# Reshaping a nanobody's interface with an archaeal SnoaL-like protein

The starting design is a nanobody that sits across helices, loops and a stretch of strand on its target, an archaeal SnoaL-like domain-containing protein.

Target sequence: MTAEATIEAYYDALRAGDPLYPFFAASESIVKFGITDQLAGYDEIRASLREQTDTTEDWTVESRQLRVSEHESTAWFSDDVLMAWRSTEDGEHREHETRWNGTLRRDDDDWQFVGMHVSTADADTTSGSATTRESTATGGTGER

Starting nanobody: EVQLVESGGGLVQAGGSLRLSCVASGITLSDRAMAWYRQPPGNERDWVATIFRESIDYADSVKGRFTVSRDNAKNTLYLQMNSLEPEDTATYYCWDYRSNIWGQGTLVTVSS

Predicted starting complex, target first:
């Protein structure tokens, strides 16, 4: 079984609102960085991901640049992922173009996440309005 | 080689009970992250329940009616299904989070 298959299964679970924490190693030494938080150790990851599943719905997860490398019992990956969801608590829709990086370890024949980092590249935000959210400004731009 | 074999499906009347079994080989189920899924006829596969270590989670539609357990000596995962409803009609699968291996499934038909 490949590390890529494990990563894809994680994305599928996220899309479906299925439990995510079982994909992580049950270890105190692992860390998950989310867009706005840091979760240190399995217990924090489990609690936070259970809360996420309970308070979000209507997920979109669009993997755009998944790159996976495997070497013996270690794997690492990066991806560009469009993530969108709706909060069930306030009804607000959230959308982020995110960058993912992570590490997996195979223990016996099983791949598990041992580190994960998800971030967004916010454009300049002079008012929490951030960036180029407007899509009807004076000009379309394709520049990067 | 990891193999998962479900059994225990069949025809049951609404309000009845069934216990499904998933016998594993090539892995040890103790403390392992495992799930039950179901696929209703003509529909996509839906999550039913997950067990990992002491943690068990259930889909809202089955909570209070279904119970997951495992017997480490028999290397078997169970799904006890009570108060069955016609909406529970599906092929039920066990799934191993870590190997990403599915069983072949067992059909449950709940008649009114």
């Amino acid at each position: 079984m490949t590390a890529e298959a494990t990563i894809e299964a994680y994305y599928d679970a996220l899309r479906a609102g299925d439990p995510l924490y079982p994909f992580f190693a049950a270890s105190e030494s692992i860390v998950k960085f989310g867009i706005t938080d840091q979760l240190a150790g399995y217990d924090e990851i489990r609690a936070s991901l259970r809360e996420q599943t309970d308070t979000t719905e209507d997920w979109t997860v669009e993997s755009r640049q998944l790159r996976v490398s495997e070497h013996e019992s270690t794997a690492w990956f990066s991806d560009d992922v469009l993530m969108a969801w709706r909060s069930t608590e306030d009804g607000e829709h959230r959308e982020h173009e995110t960058r993912w990086n992570g590490t997996l370890r195979r223990d016996d024949d099983d791949w598990q996440f041992v580190g994960m980092h998800v971030s967004t590249a916010d454009a300049d935000t002079t008012s929490g309005s951030a960036t180029t959210r407007e899509s009807t400004a004076t000009g379309g731009t394709g520049e990067r | 080689e990891v193999q998962l074999v479900e059994s225990g499906g069949g025809l049951v009347q609404a309000g009845g009970s069934l216990r499904l079994s998933c016998v594993a080989s090539g892995i040890t189920l103790s403390d392992r992250a495992m799930a039950w899924y179901r696929q209703p006829p003509g529909n996509e596969r839906d999550w039913v329940a997950t067990i990992f270590r002491e943690s068990i989670d259930y889909a809202d539609s089955v909570k209070g009616r279904f119970t997951v357990s495992r017997d480490n000596a028999k290397n078997t995962l169970y799904l006890q299904m009570n108060s069955l409803e016609p909406e529970d009609t599906a092929t039920y699968y066990c799934w191993d989070y870590r190997s990403n291996i599915w069983g072949q499934g067992t059909l449950v038909t709940v008649s009114s």

The binder's A33, F52 and Y97 gather around target P22, while its framework residues Y37 and W47 meet target D18. Binder S55 and D57 face the target's basic R46 and R50, binder R32 and R98 reach its acidic D110, and binder N100 rests on its M1. Numbering runs sequentially along each chain rather than following an antibody scheme.

All structures and binding outcomes here are computed, not measured. Each mutant is made from the best design so far, called the template.

## Mutant 1

Problem: Should W95→Y go into the affinity-maturation round?

Solution: Optional; predicted binding is about the same, and the template keeps W95. In this CDR3 position, tryptophan only grazes target F23, and tyrosine grazes F23 and A9. Neither ring is closely engaged, which may explain the tolerance.

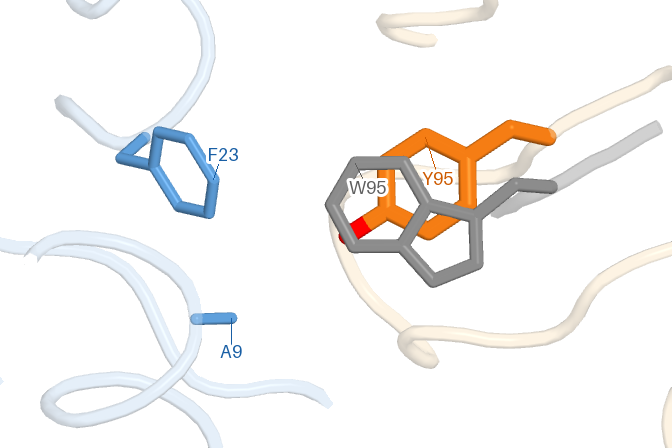
W95→Y beside target A9 and F23, with the old side chain gray, the new one orange and target residues blue. Throughout, dashed lines are the polar contacts of just the one model drawn; some don't hold up in repeat predictions, and the text doesn't count them.

## Mutant 2

Problem: Does R32→H hurt or help binding?

Solution: It hurts predicted binding badly and is set aside. CDR1's R32 forms a salt bridge with target D110, which the shorter, mostly neutral histidine scarcely reaches here. Some packing on target D18 and Y21 also disappears.

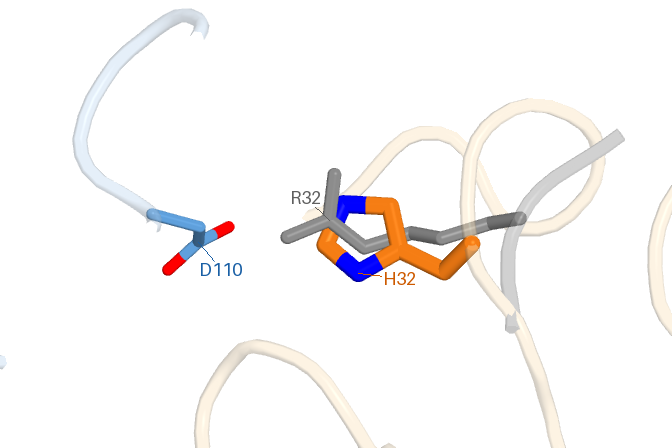
R32→H beside target D110.

## Mutant 3

Problem: Assume F52→Y, I56→K and S99→T are introduced. Is binding predicted to drop?

Solution: No, it is predicted to rise, and this becomes the template. In CDR2, Y52 keeps the ring's packing against target Y21, P22 and Y42, adding hydrogen bonds to Q112 and the backbone of F24 and A26. Binder K56 and T99 make only glancing contact, while R98 gains a salt bridge to target D107. The new hydroxyl is a plausible contributor, though this mutant does not isolate it.

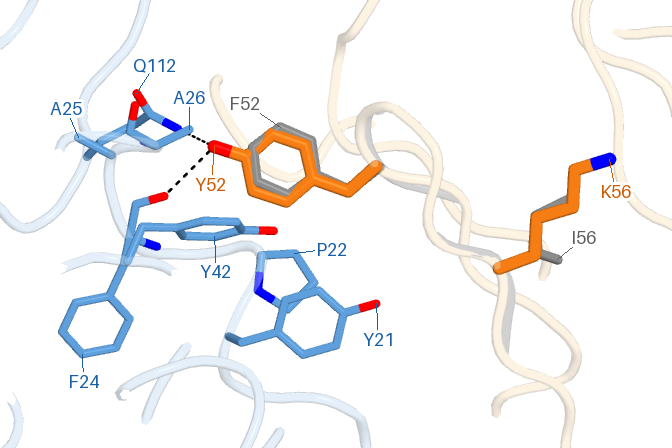
F52→Y and I56→K, with target Y21, P22, F24, A26, Y42 and Q112.

## Mutant 4

Problem: Rank Y52→W against the template: which binds more strongly?

Solution: The template, by a wide predicted margin. The mutant cannot be placed reliably on the target. Tryptophan is bulkier and lacks the hydroxyl, so it probably cannot reproduce tyrosine's combination of packing and hydrogen bonding.

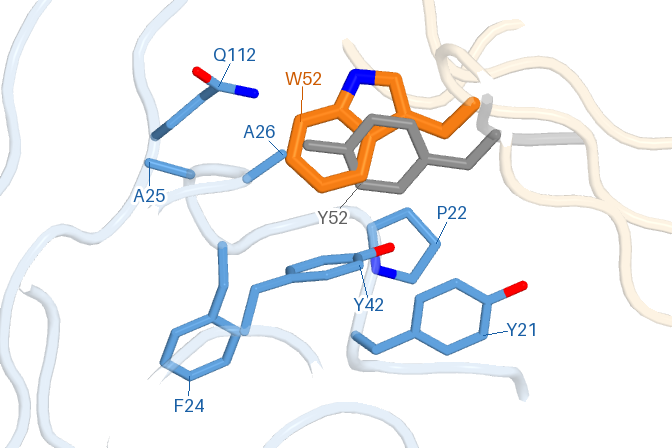
Y52→W among target Y21, P22, F24, A26, Y42 and Q112.

## Mutant 5

Problem: Should A33→V and T99→S go into the maturation round?

Solution: No; they severely undermine predicted binding and leave the pose uncertain. CDR1's A33 lies against target P22, where a branched valine may not fit. Binder T99 is peripheral, making it the less likely cause, but the effects are not separated.

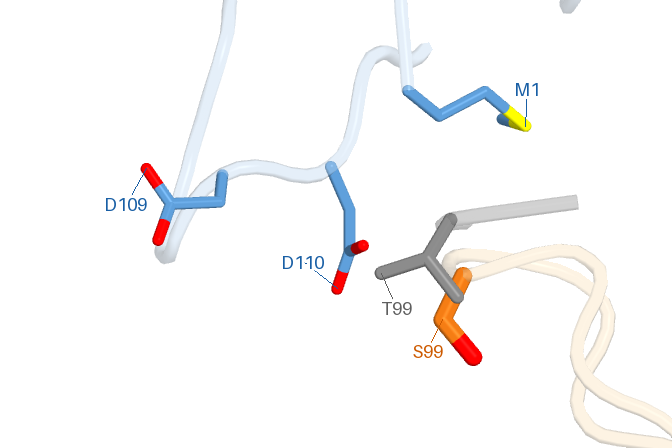
T99→S near target M1, D109 and D110.

## Mutant 6

Problem: Do I27→K, Y97→I and R98→F hurt or help?

Solution: They hurt greatly in the prediction, so none is kept. Binder K27 gains a salt bridge to target D109. In CDR3, however, I97 holds target F23 but loses P22, and F98 keeps its packing without arginine's salt bridges to target D107 and D110. Binder N100 also leaves target M1. The losses apparently outweigh the gain.

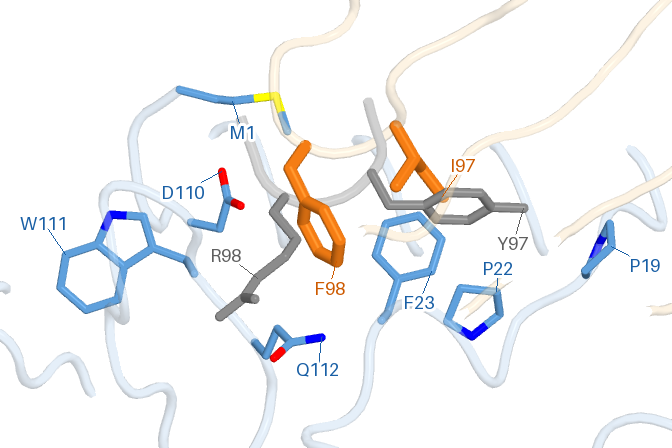
R98→F and Y97→I, with target M1, P22, F23, D110 and Q112.

## Mutant 7

Problem: With Y52→F, Y97→F and T99→N, is binding predicted to drop?

Solution: Yes, steeply, and the template stands. No dependable pose emerges. Both rings flanking target P22 lose their hydroxyls, and losing binder Y52's hydrogen bonds is one possible cause.

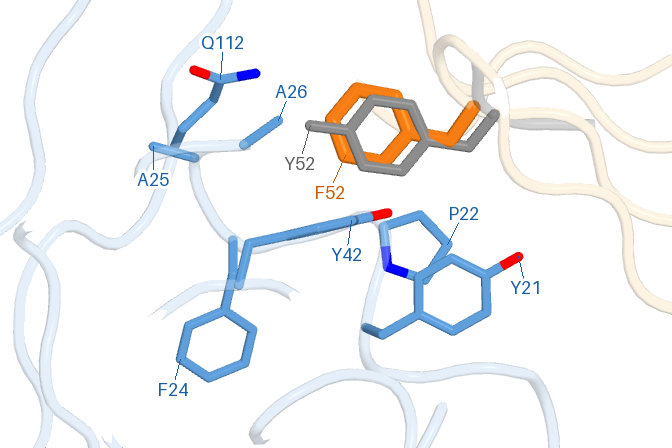
Y52→F among target Y21, P22, F24, A26, Y42 and Q112.

## Mutant 8

Problem: Rank the R32→H, R98→Q mutant against the template: which binds more strongly?

Solution: The mutant is predicted to be stronger and becomes the template. The arginines' salt bridges to target D107, D109 and D110 vanish. Instead, binder H32 packs against and hydrogen-bonds to target D110, while Q98 retains packing on target D110 and Q112. Close fit may matter more than opposite charge at this acidic patch.

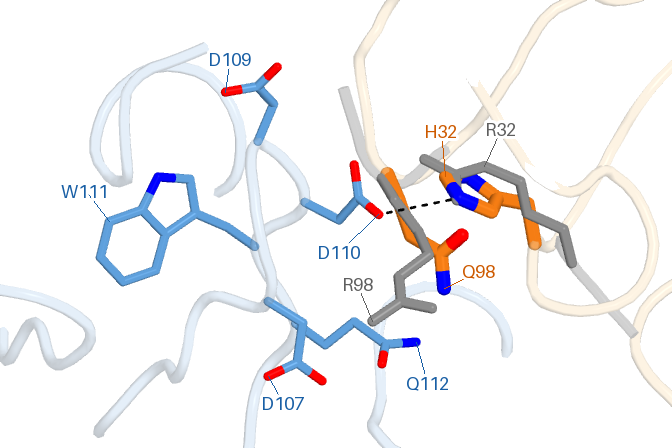
R98→Q and R32→H beside target D107, D109, D110 and Q112.

## Mutant 9

Problem: Should Q98→R go into the maturation round?

Solution: No; predicted binding falls sharply. Arginine regains a salt bridge to target D107, but binder H32 loses its hold on target D110. Together with mutant 2, this suggests that the positions are coupled: H32 works beside Q98 but poorly beside R98.

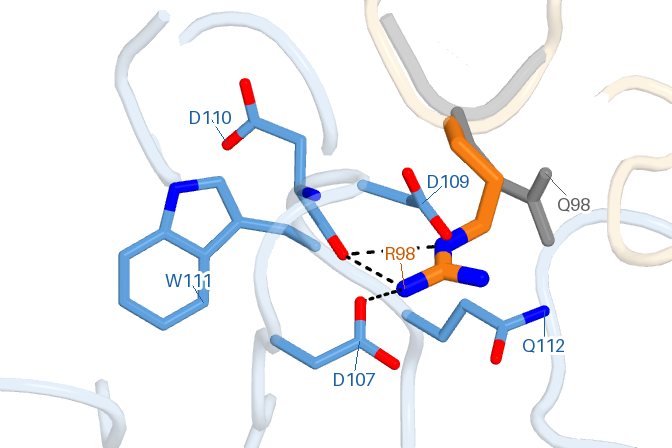
Q98→R beside target D107, D109, D110 and Q112.

## Mutant 10

Problem: Do S55→R and T99→L hurt or help?

Solution: They hurt modelled binding severely and are dropped. CDR2's small S55 lies against target Y21. Arginine there reaches target D43 but brings its positive charge close to target R46. Binder L99 packs against target D109 and D110, while H32 loses its hydrogen bond to that same D110. Either the repulsion or the lost bond could contribute.

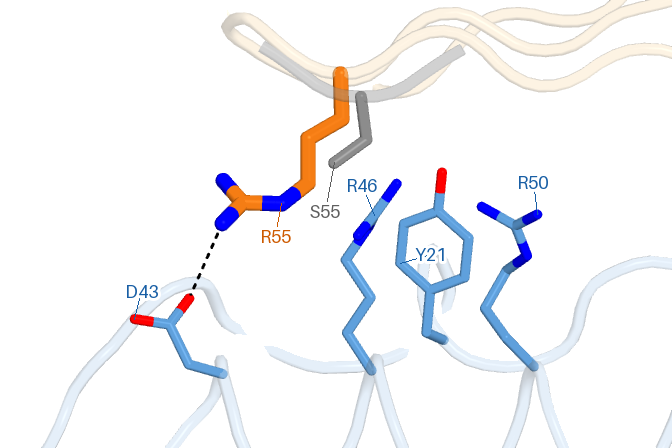
S55→R with target Y21, D43, R46 and R50.

## Mutant 11

Problem: Assume S55→D is introduced. Is binding predicted to drop?

Solution: No, it is predicted to stay level, and the template keeps S55. Aspartate preserves the contact with target Y21 and adds salt bridges to R46 and R50. These bring no clear benefit, perhaps because stripping water from charged groups offsets their attraction.

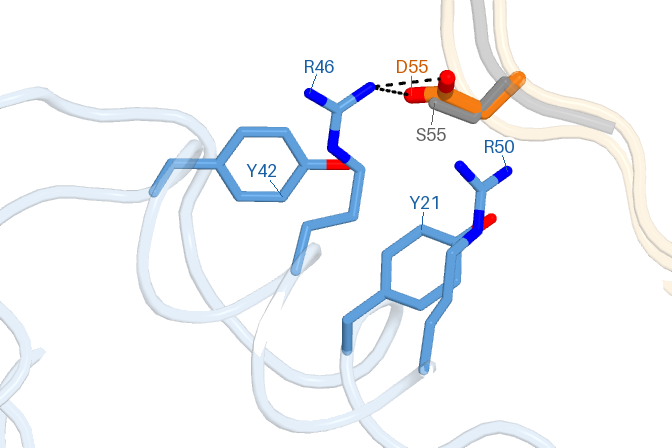
S55→D with target Y21, Y42, R46 and R50.

## Mutant 12

Problem: Which binds more strongly, the template or a mutant with T50→I, Y52→I and D57→E?

Solution: The template is predicted to be far stronger. In CDR2, I50 gains packing on target P19 and P22, and E57 pairs with target R46 as well as R50. But I52 loses tyrosine's hydrogen bonds and its contact with target Y42, and binder A33, W47 and S55 lose packing. The new contacts seem unable to compensate.

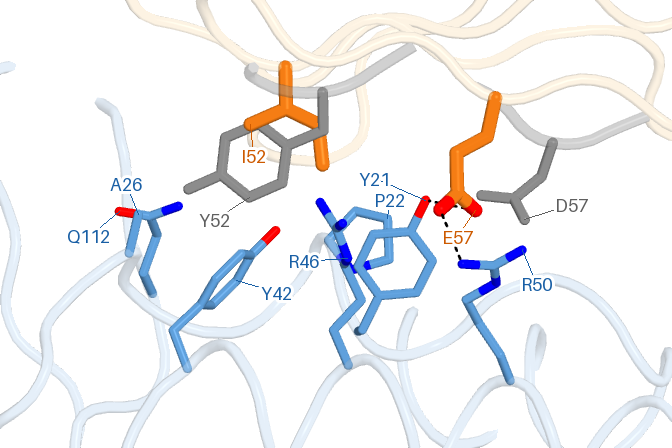
Y52→I and D57→E, with target Y21, P22, Y42, R46 and R50.

## Mutant 13

Problem: Should N100→L go into the maturation round?

Solution: Yes; it boosts predicted binding and joins the template. At this CDR3 position, asparagine contacts only target M1, whereas leucine also reaches A5 and A9 on the adjoining helix. A nonpolar side chain probably suits this methionine and alanine surface better than an amide does.

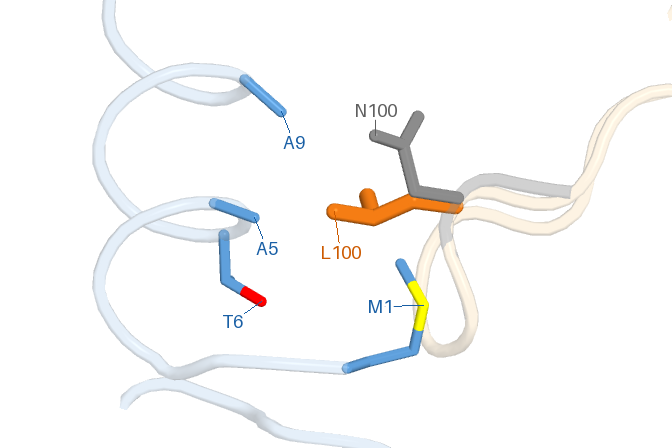
N100→L beside target M1, A5, T6 and A9.

## Mutant 14

Problem: Does R53→Y hurt or help?

Solution: Neither, in the prediction, so the template keeps R53. Both side chains lean from CDR2 onto target A26, suggesting that this contact does not depend on charge.

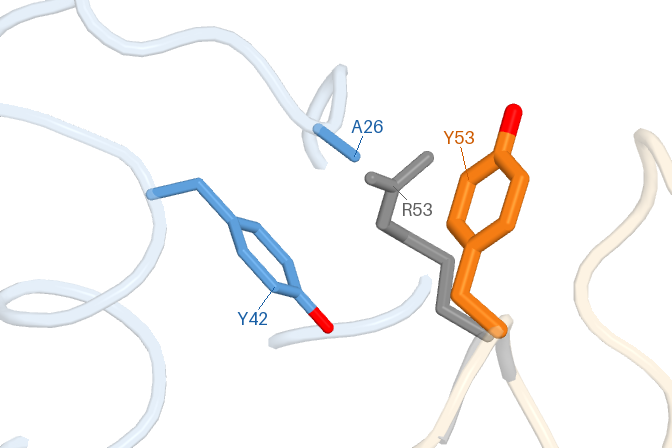
R53→Y near target A26 and Y42.

## Mutant 15

Problem: Assume D57→R is introduced. Is binding predicted to drop?

Solution: Yes, drastically, so D57 stays. The binder's aspartate hydrogen-bonds to target Y21 and forms a salt bridge with R50. Reversing its charge probably turns attraction into repulsion, although the mutant's pose is too uncertain to confirm this.

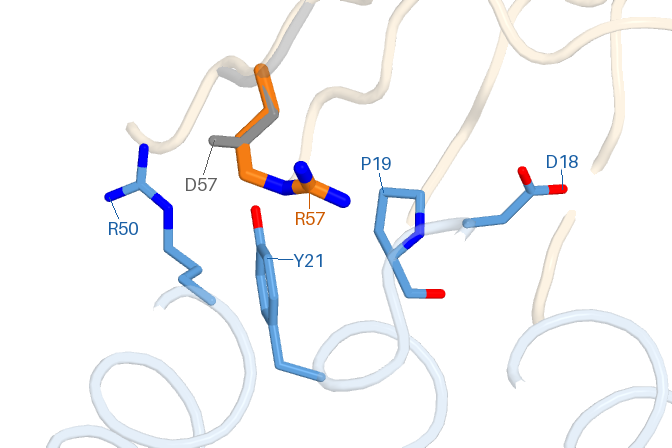
D57→R laid onto the template's pose, with target D18, P19, Y21 and R50.

## Mutant 16

Problem: Rank S55→D, Y97→M and T99→S together against the template: which binds more strongly?

Solution: Neither; their predicted binding is similar, and the template is unchanged. Binder D55 trades serine's hydrogen bond to target R46 for a salt bridge and also hydrogen-bonds to target Y42, while binder S99 stays peripheral. M97 covers target P22 and F23 as tyrosine does, so a ring may be unnecessary there.

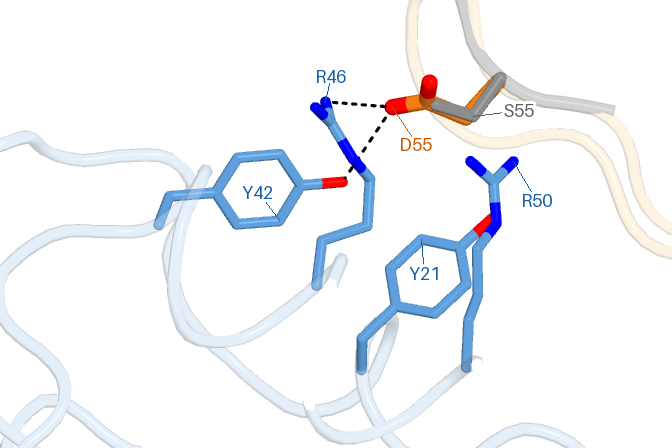
S55→D beside target Y21, Y42, R46 and R50.

## Mutant 17

Problem: Should A33→M, T50→W and Y52→V go into the maturation round?

Solution: No; predicted binding is much weaker, with no trustworthy pose. All three original residues touch target P22. Enlarging two may crowd it, while valine removes the ring and hydroxyl of the third. Their separate effects are unknown.

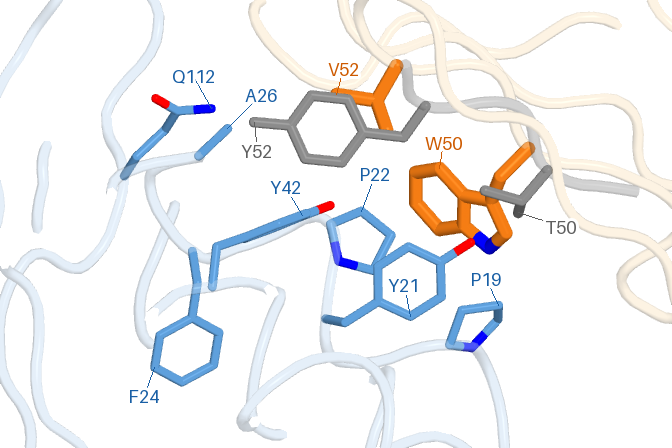
Y52→V and T50→W, with target P19, Y21, P22, Y42 and Q112.

## Mutant 18

Problem: Do Y52→F, Q98→R and T99→N hurt or help?

Solution: They hurt predicted binding and are not kept. Binder F52 retains the ring's packing but loses the hydrogen bonds to target F24, A26 and Q112. Binder R98 gains salt bridges to target D107 and D110 but leaves Q112, and binder N99 remains marginal. Again, added salt bridges do not appear to make up for the losses.

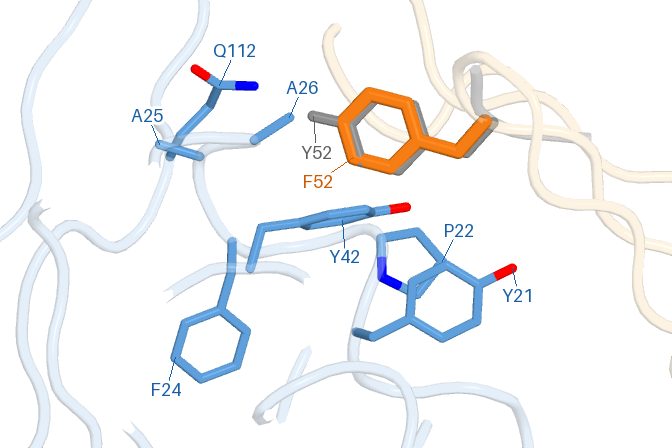
Y52→F with target Y21, P22, F24, A26, Y42 and Q112.

## The resulting design

The best design is mutant 13, carrying R32→H, F52→Y, I56→K, R98→Q, S99→T and N100→L. It is predicted to bind far better than the starting nanobody, with a confidently modelled interface.

Final sequence: EVQLVESGGGLVQAGGSLRLSCVASGITLSDHAMAWYRQPPGNERDWVATIYRESKDYADSVKGRFTVSRDNAKNTLYLQMNSLEPEDTATYYCWDYQTLIWGQGTLVTVSS

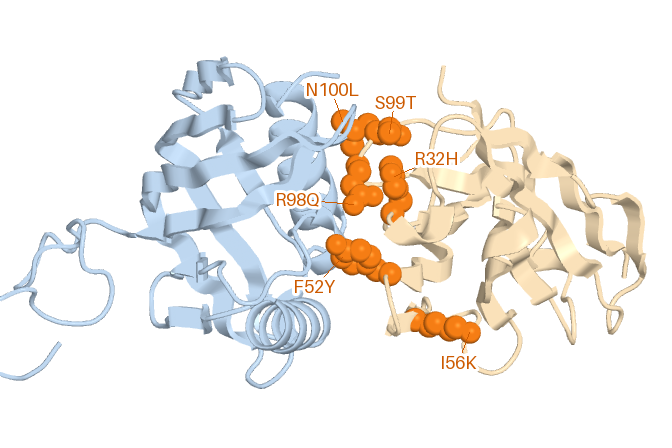
The final complex, with the target pale blue, the binder pale orange and side chains that differ from the start as orange spheres.

## What this target wants

The predictions favor a close fit around target Y21, P22 and F23. Tyrosine at binder position 52 supplies both packing and hydrogen bonds, and every mutant that replaces it fares worse, though most carry other substitutions too. Nearby, the binder's small A33 and T50 look safest, and position 97 appears to need enough nonpolar reach to cover target P22 and F23. Framework Y37 and W47 contact target D18, but alternatives are untested.

Around this center, the predictions favor binder D57 facing target R50, a hydrophobic L100 against target M1, A5 and A9, and the binder pair H32 and Q98 at target D110. Binder positions 53 and 95 tolerate tyrosine, and 55 tolerates aspartate, without clear gain.

They argue against arginine at binder position 57, and probably 55, against R98 beside H32, and against extra bulk around target P22. Above all, they favor preserving well-fitted packing and hydrogen bonds over simply adding salt bridges.